The starting design was a nanobody seated against a mostly helical surface of a bacterial carboxymuconolactone decarboxylase family protein.

Target sequence: MSKTENGEKILSILNPGAAEQVKALLNDIAPDFAKIFVEFPFGTIYARENLDLRSREIATLAALVTKGTAPGEIKTHIVCALNAGLTREEIVEIIMQMAVYAGFPEAISGLALAKEVFTELDAQ

Starting nanobody: QVQLQESGGGTVQPGGSLKLSCSAAPETNLSDYSVGWFRQAPGQEREFVAGINQPEDIRYYADSVKGRFTISRDNAMNAVYLQMNSVKAEDTAVYYCAADSLGGWFLFALAIAYWGQGTQVTVSS

The predicted pose of the binder on its target:
């Protein structure tokens, strides 16, 4: 499969509808970047066989919580992690662990975002 | 909890126009949300139609509707609209509005968006 096909397949598992929305947002100004968004993170990096999707979402959550600068991405990747098969309890454990390596403010902020996601899911 | 209501659906001839509205209860300020329109025809998956983010009000459209549909936001009315022009038979669907408060570059994580109940649009001669 092409990098585009691989990326679309992985995105359909992790964040259904994301590729269509990013294309709609960017195709008139940055069509190559909309394609790169699908092809590189998902179709190239996430598609590599030596690490499964579950483990990739663990690493991604750890990185995003540690940086703390993109709360929307943290919430999005909590949803991706659930779709990759992580439990809510596992997601909480990953974020708590960042108190050791990033700091308590980062971990508490990440836990608050996880609470938001779980509350929103339960309201559906 | 965000509660949304769509209105304005109905039957329209090909080439005609309709305006759909998405409103929220007064306790919910839609200007705090990215809002989008999705549609679902019988036997098909729900598909993205148009979105408007917050706070910049950047508007974006699926290729199938670009140039024909316009999304807009009216904060005074606490509403978001979808103006449907030059409608085609393939635009027949139930139209849903969705609201998402995520601050990231993904405007709608569908699993955690708030959804309205839908309004039927039927394009027929």
């Amino acid at each position: 499969m092409s990098k585009t096909e691989n990326g679309e397949k992985i995105l359909s598992i992790l964040n259904p509808g994301a590729a269509e929305q990013v294309k709609a947002l960017l195709n008139d100004i940055a069509p190559d970047f909309a394609k790169i968004f699908v092809e590189f993170p998902f179709g190239t990096i996430y598609a590599r066989e030596n690490l499964d999707l579950r483990s990739r979402e663990i690493a991604t959550l750890a990185a995003l919580v540690t940086k703390g600068t993109a709360p929307g991405e943290i919430k999005t990747h909590i949803v991706c992690a659930l779709n990759a098969g992580l439990t809510r309890e596992e997601i909480v454990e990953i974020i708590m662990q960042m108190a050791v390596y990033a700091g308590f403010p980062e971990a508490i902020s990440g836990l608050a975002l996880a609470k938001e996601v779980f509350t929103e899911l339960d309201a559906q | 909890q965000v509660q949304l209501q769509e209105s304005g659906g109905g039957t329209v001839q090909p080439g005609g126009s309709l305006k759909l509205s998405c409103s929220a209860a007064p306790e919910t300020n839609l200007s705090d949300y990215s809002v989008g329109w999705f549609r679902q025809a019988p036997g098909q998956e729900r598909e993205f139609v148009a979105g408007i983010n917050q706070p910049e009000d950047i508007r974006y459209y699926a290729d199938s509707v670009k140039g024909r549909f316009t999304i807009s936001r009216d904060n005074a009315m606490n509403a978001v609209y979808l103006q449907m022009n030059s409608v085609k038979a393939e635009d027949t669907a139930v139209y849903y509005c969705a609201a998402d408060s995520l601050g990231g570059w993904f405007l709608f994580a569908l699993a955690i968006a708030y959804w309205g109940q839908g309004t039927q649009v039927t394009v027929s001669s």

Each chain is numbered sequentially, without an antibody numbering scheme. The nanobody's framework Phe48 and CDR2 Tyr60 lay along the target helix bearing Gln21, Ala24 and Leu25, and its framework Asp63 formed a salt bridge with target Lys23. In CDR3, Leu102 leaned on target Lys75, Phe108 met target Gln21, and Ile112 rested against target Val79, Val117, Glu120 and Leu121. Binder Ala113 made a backbone hydrogen bond to target Gln124.

All structures and binding effects described here were computed, not measured.

## Design 1: Ala111Pro

Ala111Pro, in CDR3, left predicted binding essentially unchanged. Alanine had only grazed target Val79, Leu121 and Gln124, and proline was similarly peripheral. Neighbouring Ile112 gained a backbone hydrogen bond to target Gln124 but drew away from Val117 and Glu120, and the binder's Asp63 salt bridge was lost. The starting design was kept.

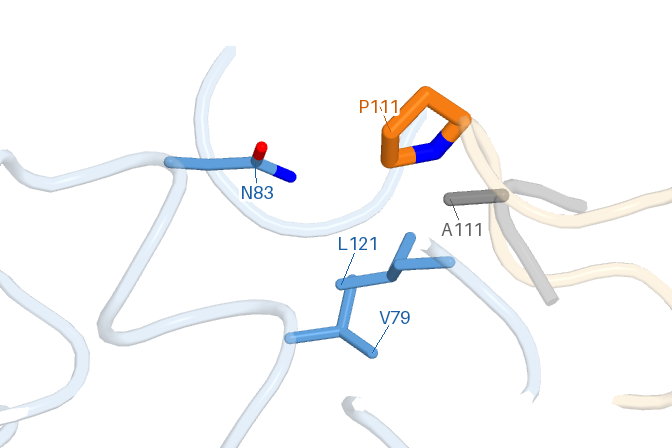
Ala111Pro near target Val79, Asn83 and Leu121, with the old side chain gray, the new one orange and target residues blue. Here and below, any dashes link polar atoms that lie close in one sampled model; the discussion ignores those that don't recur across predictions.

## Design 2: Leu110Ile

With Leu110Ile in CDR3, the nanobody was predicted to bind about as well as before. Both isomers merely brushed the target around Pro16 and Gln21, so moving the branch point probably had little to act on. Leucine stayed.

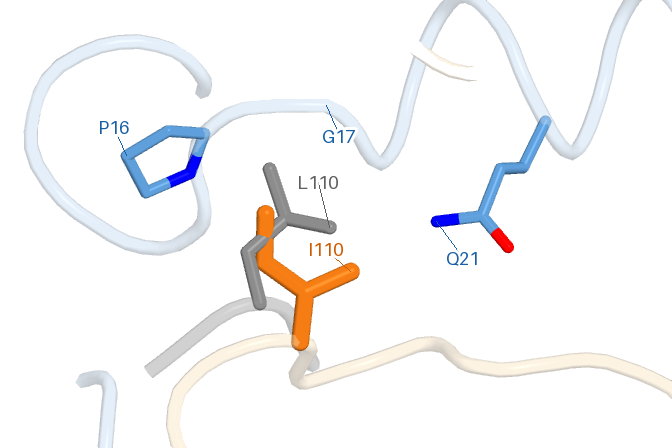
Leu110Ile beside target Pro16, Gly17 and Gln21.

## Design 3: Phe106Tyr and Ile112Leu

The CDR3 pair Phe106Tyr and Ile112Leu gave a better predicted binder. Phe106 had hardly reached target Glu73, whereas tyrosine lay against Gln21 and Val22. Leu112 kept the hydrophobic patch of target Val79, Val117 and Leu121, exchanging Glu120 for Lys75, whose long aliphatic stem can accommodate a leucine.

Between them, binder Leu107 took over the backbone hydrogen bond to target Gln21, while Phe108 shifted to target Asn15 and Gly72. The loop appeared to have resettled, and the pair alone could not show which mutation mattered. Both were carried forward in the best design so far.

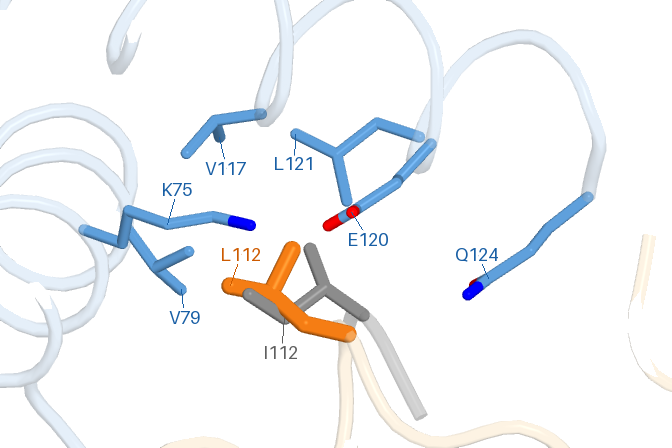
Ile112Leu among target Lys75, Val79, Val117, Glu120, Leu121 and Gln124.

## Design 4: Ala111Pro

Ala111Pro, now made in design 3, reduced predicted binding. Here alanine had a backbone hydrogen bond to target Gln124, which proline exchanged for contact with Pro16. Binder Phe108 left target Gly72 and Leu112 left target Val117, although Leu102 gained a backbone hydrogen bond to target Lys75. Proline restricts the backbone and lacks an amide hydrogen, which this loop may have tolerated less well than the starting one.

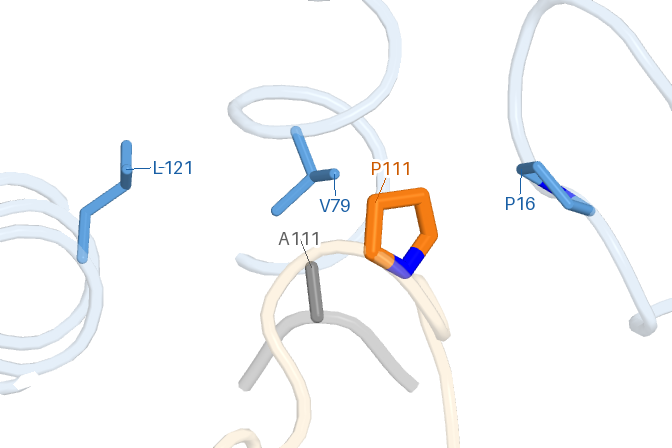
Ala111Pro with target Pro16, Val79 and Leu121.

## Design 5: Tyr106Phe and Phe108Tyr

Combining Tyr106Phe with Phe108Tyr made no appreciable difference to predicted binding. Phe106 still met target Gln21 and Val22 and added Ala18. Tyr108 preserved the backbone hydrogen bond to target Asn15 and the packing against Gly72. Neither hydroxyl seemed important in this arrangement, and design 3 was retained.

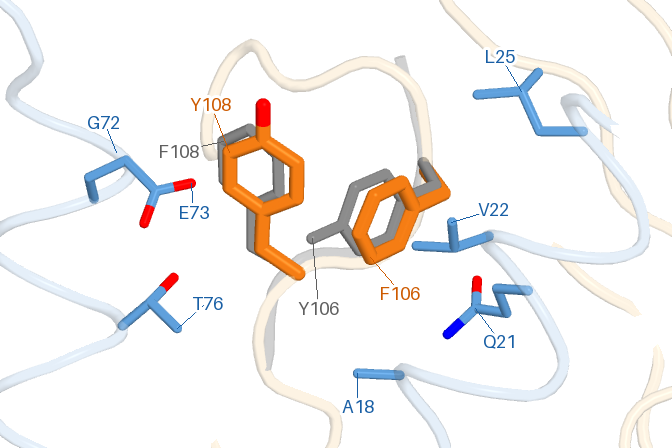
Tyr106Phe and Phe108Tyr with target Ala18, Gln21, Val22 and Gly72.

## Design 6: Tyr106Phe

Tyr106Phe alone also left predicted binding about the same. The ring moved from target Gln21 and Val22 to Leu25, which binder Trp105 vacated. Binder Leu107 filled in against Gln21 and Val22, and the loop lost backbone hydrogen bonds to target Gln21 and Asn15 while gaining one to Lys75. This reversion was not kept, but it pointed to Ile112Leu as the main source of design 3's gain.

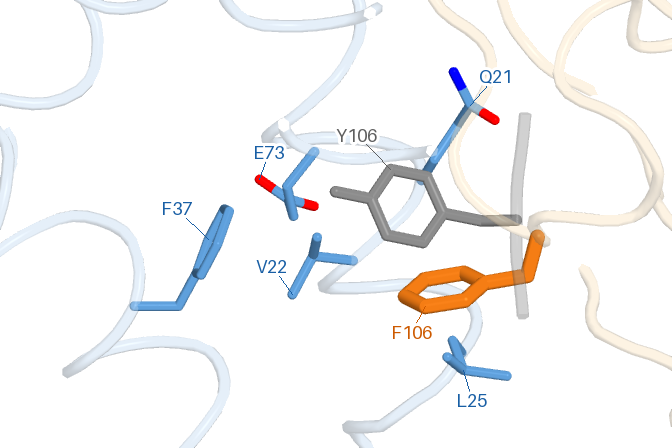
Tyr106Phe near target Gln21, Val22, Leu25, Phe37 and Glu73.

## Design 7: Phe108Val

The Phe108Val variant was predicted to bind worse than design 3. Phenylalanine had covered target Gly72 and made a backbone hydrogen bond to Asn15, but valine only skimmed target Thr76. A short, beta-branched side chain probably could not span the space occupied by the ring.

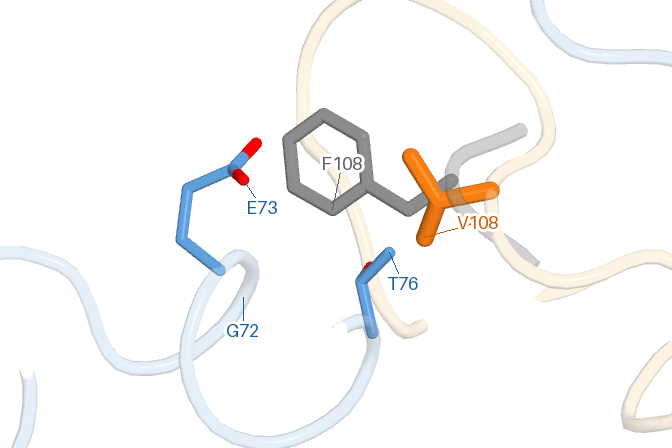
Phe108Val beside target Gly72, Glu73 and Thr76.

## Design 8: Leu107Arg and Leu110Glu

Leu107Arg with Leu110Glu produced a far poorer predicted binder. Leu107 had made a backbone hydrogen bond to target Gln21, and Leu110 had sat loosely near target Pro16. The variant could not be placed reliably, so its contacts are unknown. Desolvating charges against a largely uncharged patch may have been costly, but neither mutation was tested alone.

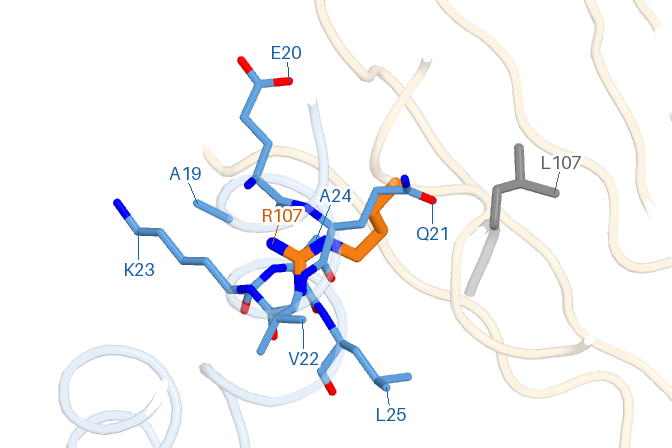
Leu107Arg, overlaid on the earlier design's pose, with target Ala19 through Leu25.

## Design 9: Ala109Val

Predicted binding improved with Ala109Val in CDR3. Alanine had rested on target Val79, and valine kept that contact while reaching Thr76, a helical turn away. Its extra methyl groups plausibly filled the space between them.

The loop adjusted too: Leu107 replaced Tyr106 against target Gln21 and Val22, and the backbone hydrogen bond to Gln21 returned from Leu107 to Phe108. This became the best design so far, with Val109 joining Tyr106 and Leu112.

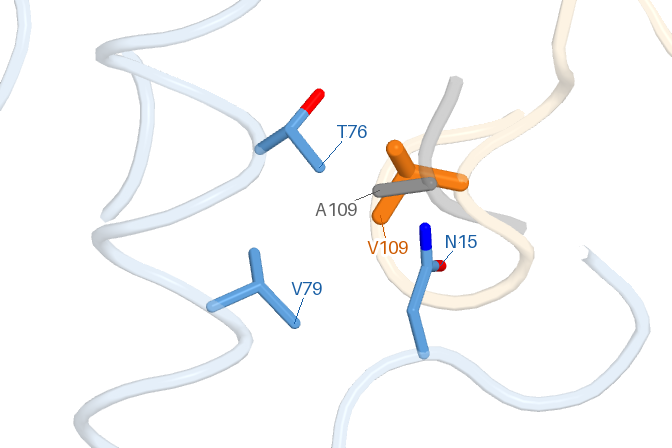
Ala109Val with target Asn15, Thr76 and Val79.

## Design 10: Phe108Tyr

Adding Phe108Tyr to design 9 reduced predicted binding. The residue left target Gln21, made a backbone hydrogen bond to Asn15 and lodged among Ala18, Val22, Phe37 and Thr76. Meanwhile, binder Leu107 lost its hold on target Gln21 and Val22. Since tyrosine had been tolerated in design 5, the cost may have come from disturbing this particular loop arrangement.

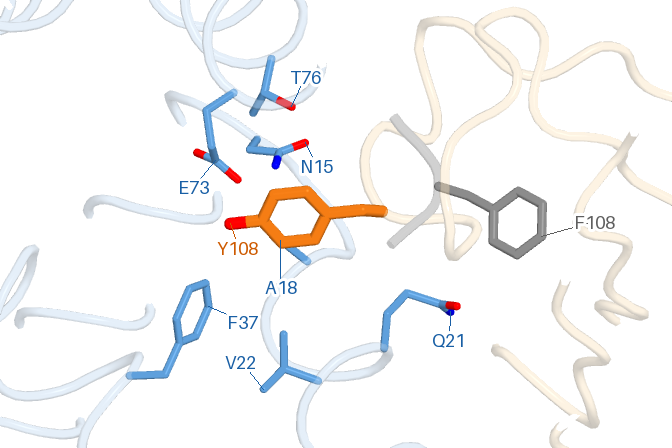
Phe108Tyr among target Asn15, Ala18, Gln21, Val22, Phe37 and Thr76.

## Design 11: Tyr114Asp

Tyr114Asp, at the end of CDR3, was neutral for predicted binding and was not kept. Tyrosine had made only glancing contact with target Glu120 and Gln124, and aspartate barely reached Gln124. The position was probably too peripheral for size or charge to matter much.

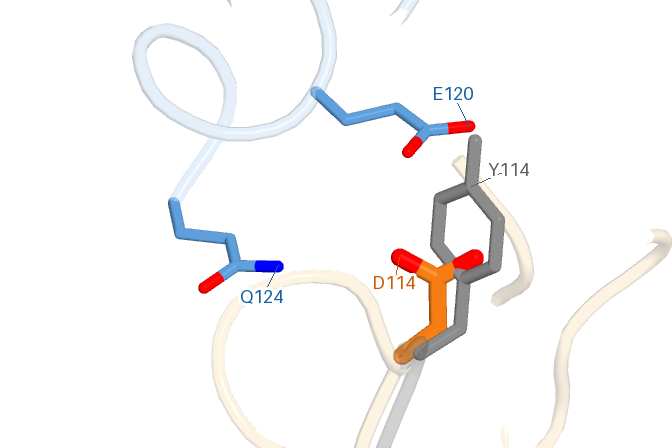
Tyr114Asp near target Glu120 and Gln124.

## Design 12: Ala111Arg

Ala111Arg was predicted to bind about as well as design 9. Where alanine had scarcely met the target, arginine lay on Val79, hydrogen-bonded to Asn83 and made a backbone hydrogen bond to Gln124. Binder Ser101 also gained a hydrogen bond to target Glu120. Ordering and partly desolvating a long, charged side chain may have offset these additions. Alanine stayed.

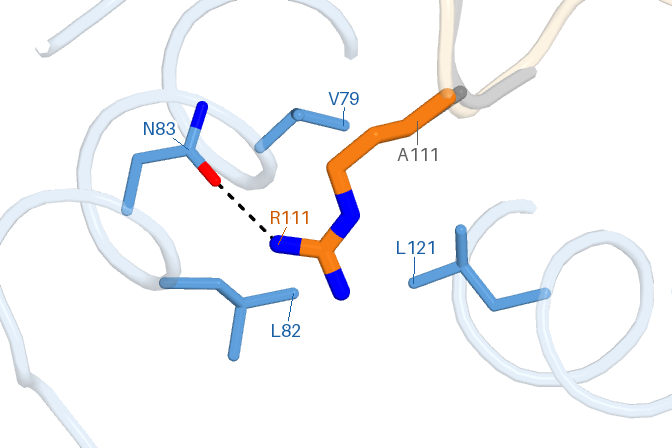
Ala111Arg with target Val79, Leu82, Asn83 and Leu121.

## Design 13: Phe108Tyr and Leu110Phe

Together, Phe108Tyr and Leu110Phe greatly reduced predicted binding. Tyr108 kept phenylalanine's packing and backbone hydrogen bond with target Gln21. Phe110 rested on target Pro16, as leucine had in design 9, and extended to Gly17. These contacts did not explain the loss. Phe108Tyr alone had cost less, suggesting that the ring at 110, or the combination, added to the penalty.

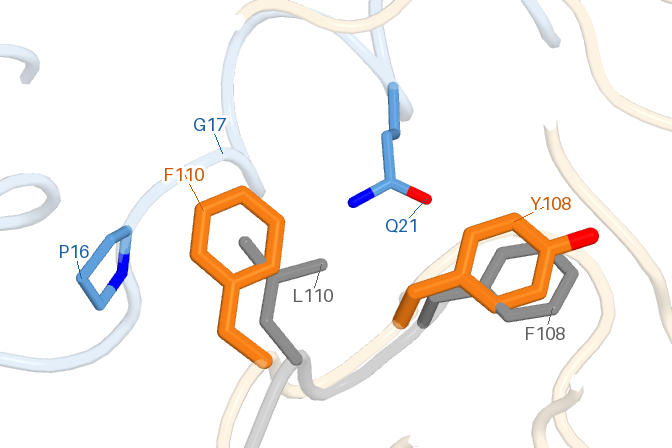
Phe108Tyr and Leu110Phe beside target Pro16, Gly17 and Gln21.

## Design 14: Leu102Ile

Predicted binding was effectively unchanged by Leu102Ile in CDR3. Isoleucine preserved the contact with target Lys75 and added Gly72. Either aliphatic shape seemed to suit the lysine's stem, and design 9 remained the best design so far.

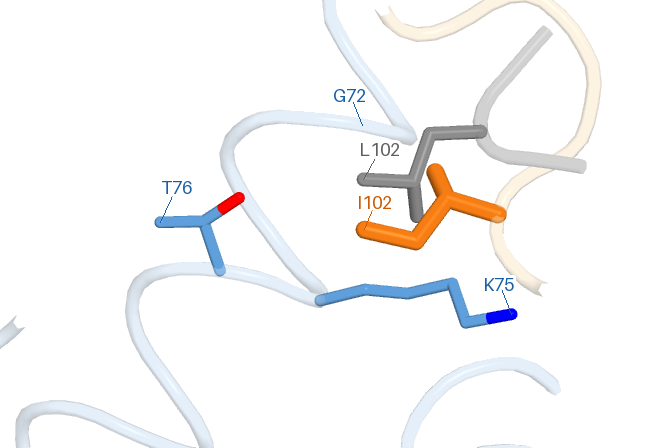
Leu102Ile with target Gly72, Lys75 and Thr76.

## Design 15: Ala111Tyr

Ala111Tyr made a poorer predicted binder. In place of alanine's light contacts, tyrosine pressed against target Pro16, Val79 and Asn83 and formed a backbone hydrogen bond to Gln124. The contacts gave no clear reason for the decline, though a rigid ring may have been harder to accommodate than flexible arginine.

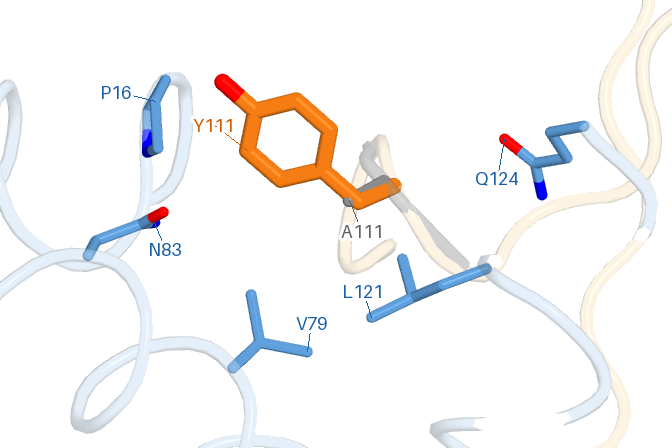
Ala111Tyr among target Pro16, Val79, Asn83, Leu121 and Gln124.

## Design 16: Leu110Thr and Leu112Phe

With Leu110Thr and Leu112Phe, the nanobody was predicted to bind far worse. The smaller threonine loosened the contact with target Pro16. Phe112 kept target Val79 and gained a backbone hydrogen bond to Gln124, but gave up Lys75, Val117 and Leu121. Binder Leu107 also came off target Gln21 and Val22. Lost nonpolar packing was the likely cause, though it could not be assigned to either mutation.

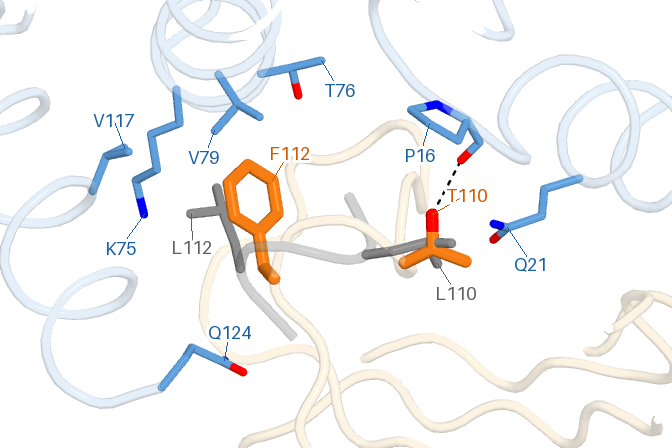
Leu110Thr and Leu112Phe with target Pro16, Gln21, Lys75, Val79, Val117 and Gln124.

## The overall best and what the target wants

Design 9, carrying Phe106Tyr, Ala109Val and Ile112Leu, was the best overall. It was predicted to bind far better than the starting nanobody, with moderate confidence in its modelled interface.

Final nanobody: QVQLQESGGGTVQPGGSLKLSCSAAPETNLSDYSVGWFRQAPGQEREFVAGINQPEDIRYYADSVKGRFTISRDNAMNAVYLQMNSVKAEDTAVYYCAADSLGGWYLFVLALAYWGQGTQVTVSS

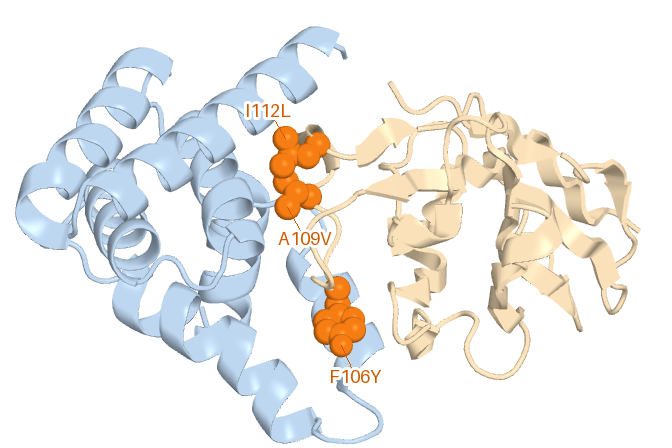
The final complex, with the target pale blue, the binder pale orange and side chains that differ from the start as orange spheres.

The predictions favored a hydrophobic CDR3 with medium-sized aliphatic side chains around target Val79. Binder position 109 did better with valine, spanning target Thr76 and Val79, and position 112 appeared best served by leucine, against target Lys75, Val79, Val117 and Leu121. Either leucine or isoleucine at binder position 102 covered target Lys75.

Around target Gln21, the favored binder had Leu107 and Phe108, with Leu110 on target Pro16 and either tyrosine or phenylalanine apparently acceptable at 106. Binder Phe48, Tyr60, Trp105 and Ala113 also supported the interface but were never varied.

The predictions argued against valine at 108 and, once Val109 was present, tyrosine there. They strongly disfavored paired charges at 107 and 110, Tyr108 with Phe110, and Thr110 with Phe112. Alanine sufficed at 111, where proline and arginine brought no gain and tyrosine reduced predicted binding. Extra contacts alone were a poor guide: the modelled gains came from small changes in side-chain shape that improved the fit to the target's nonpolar patches.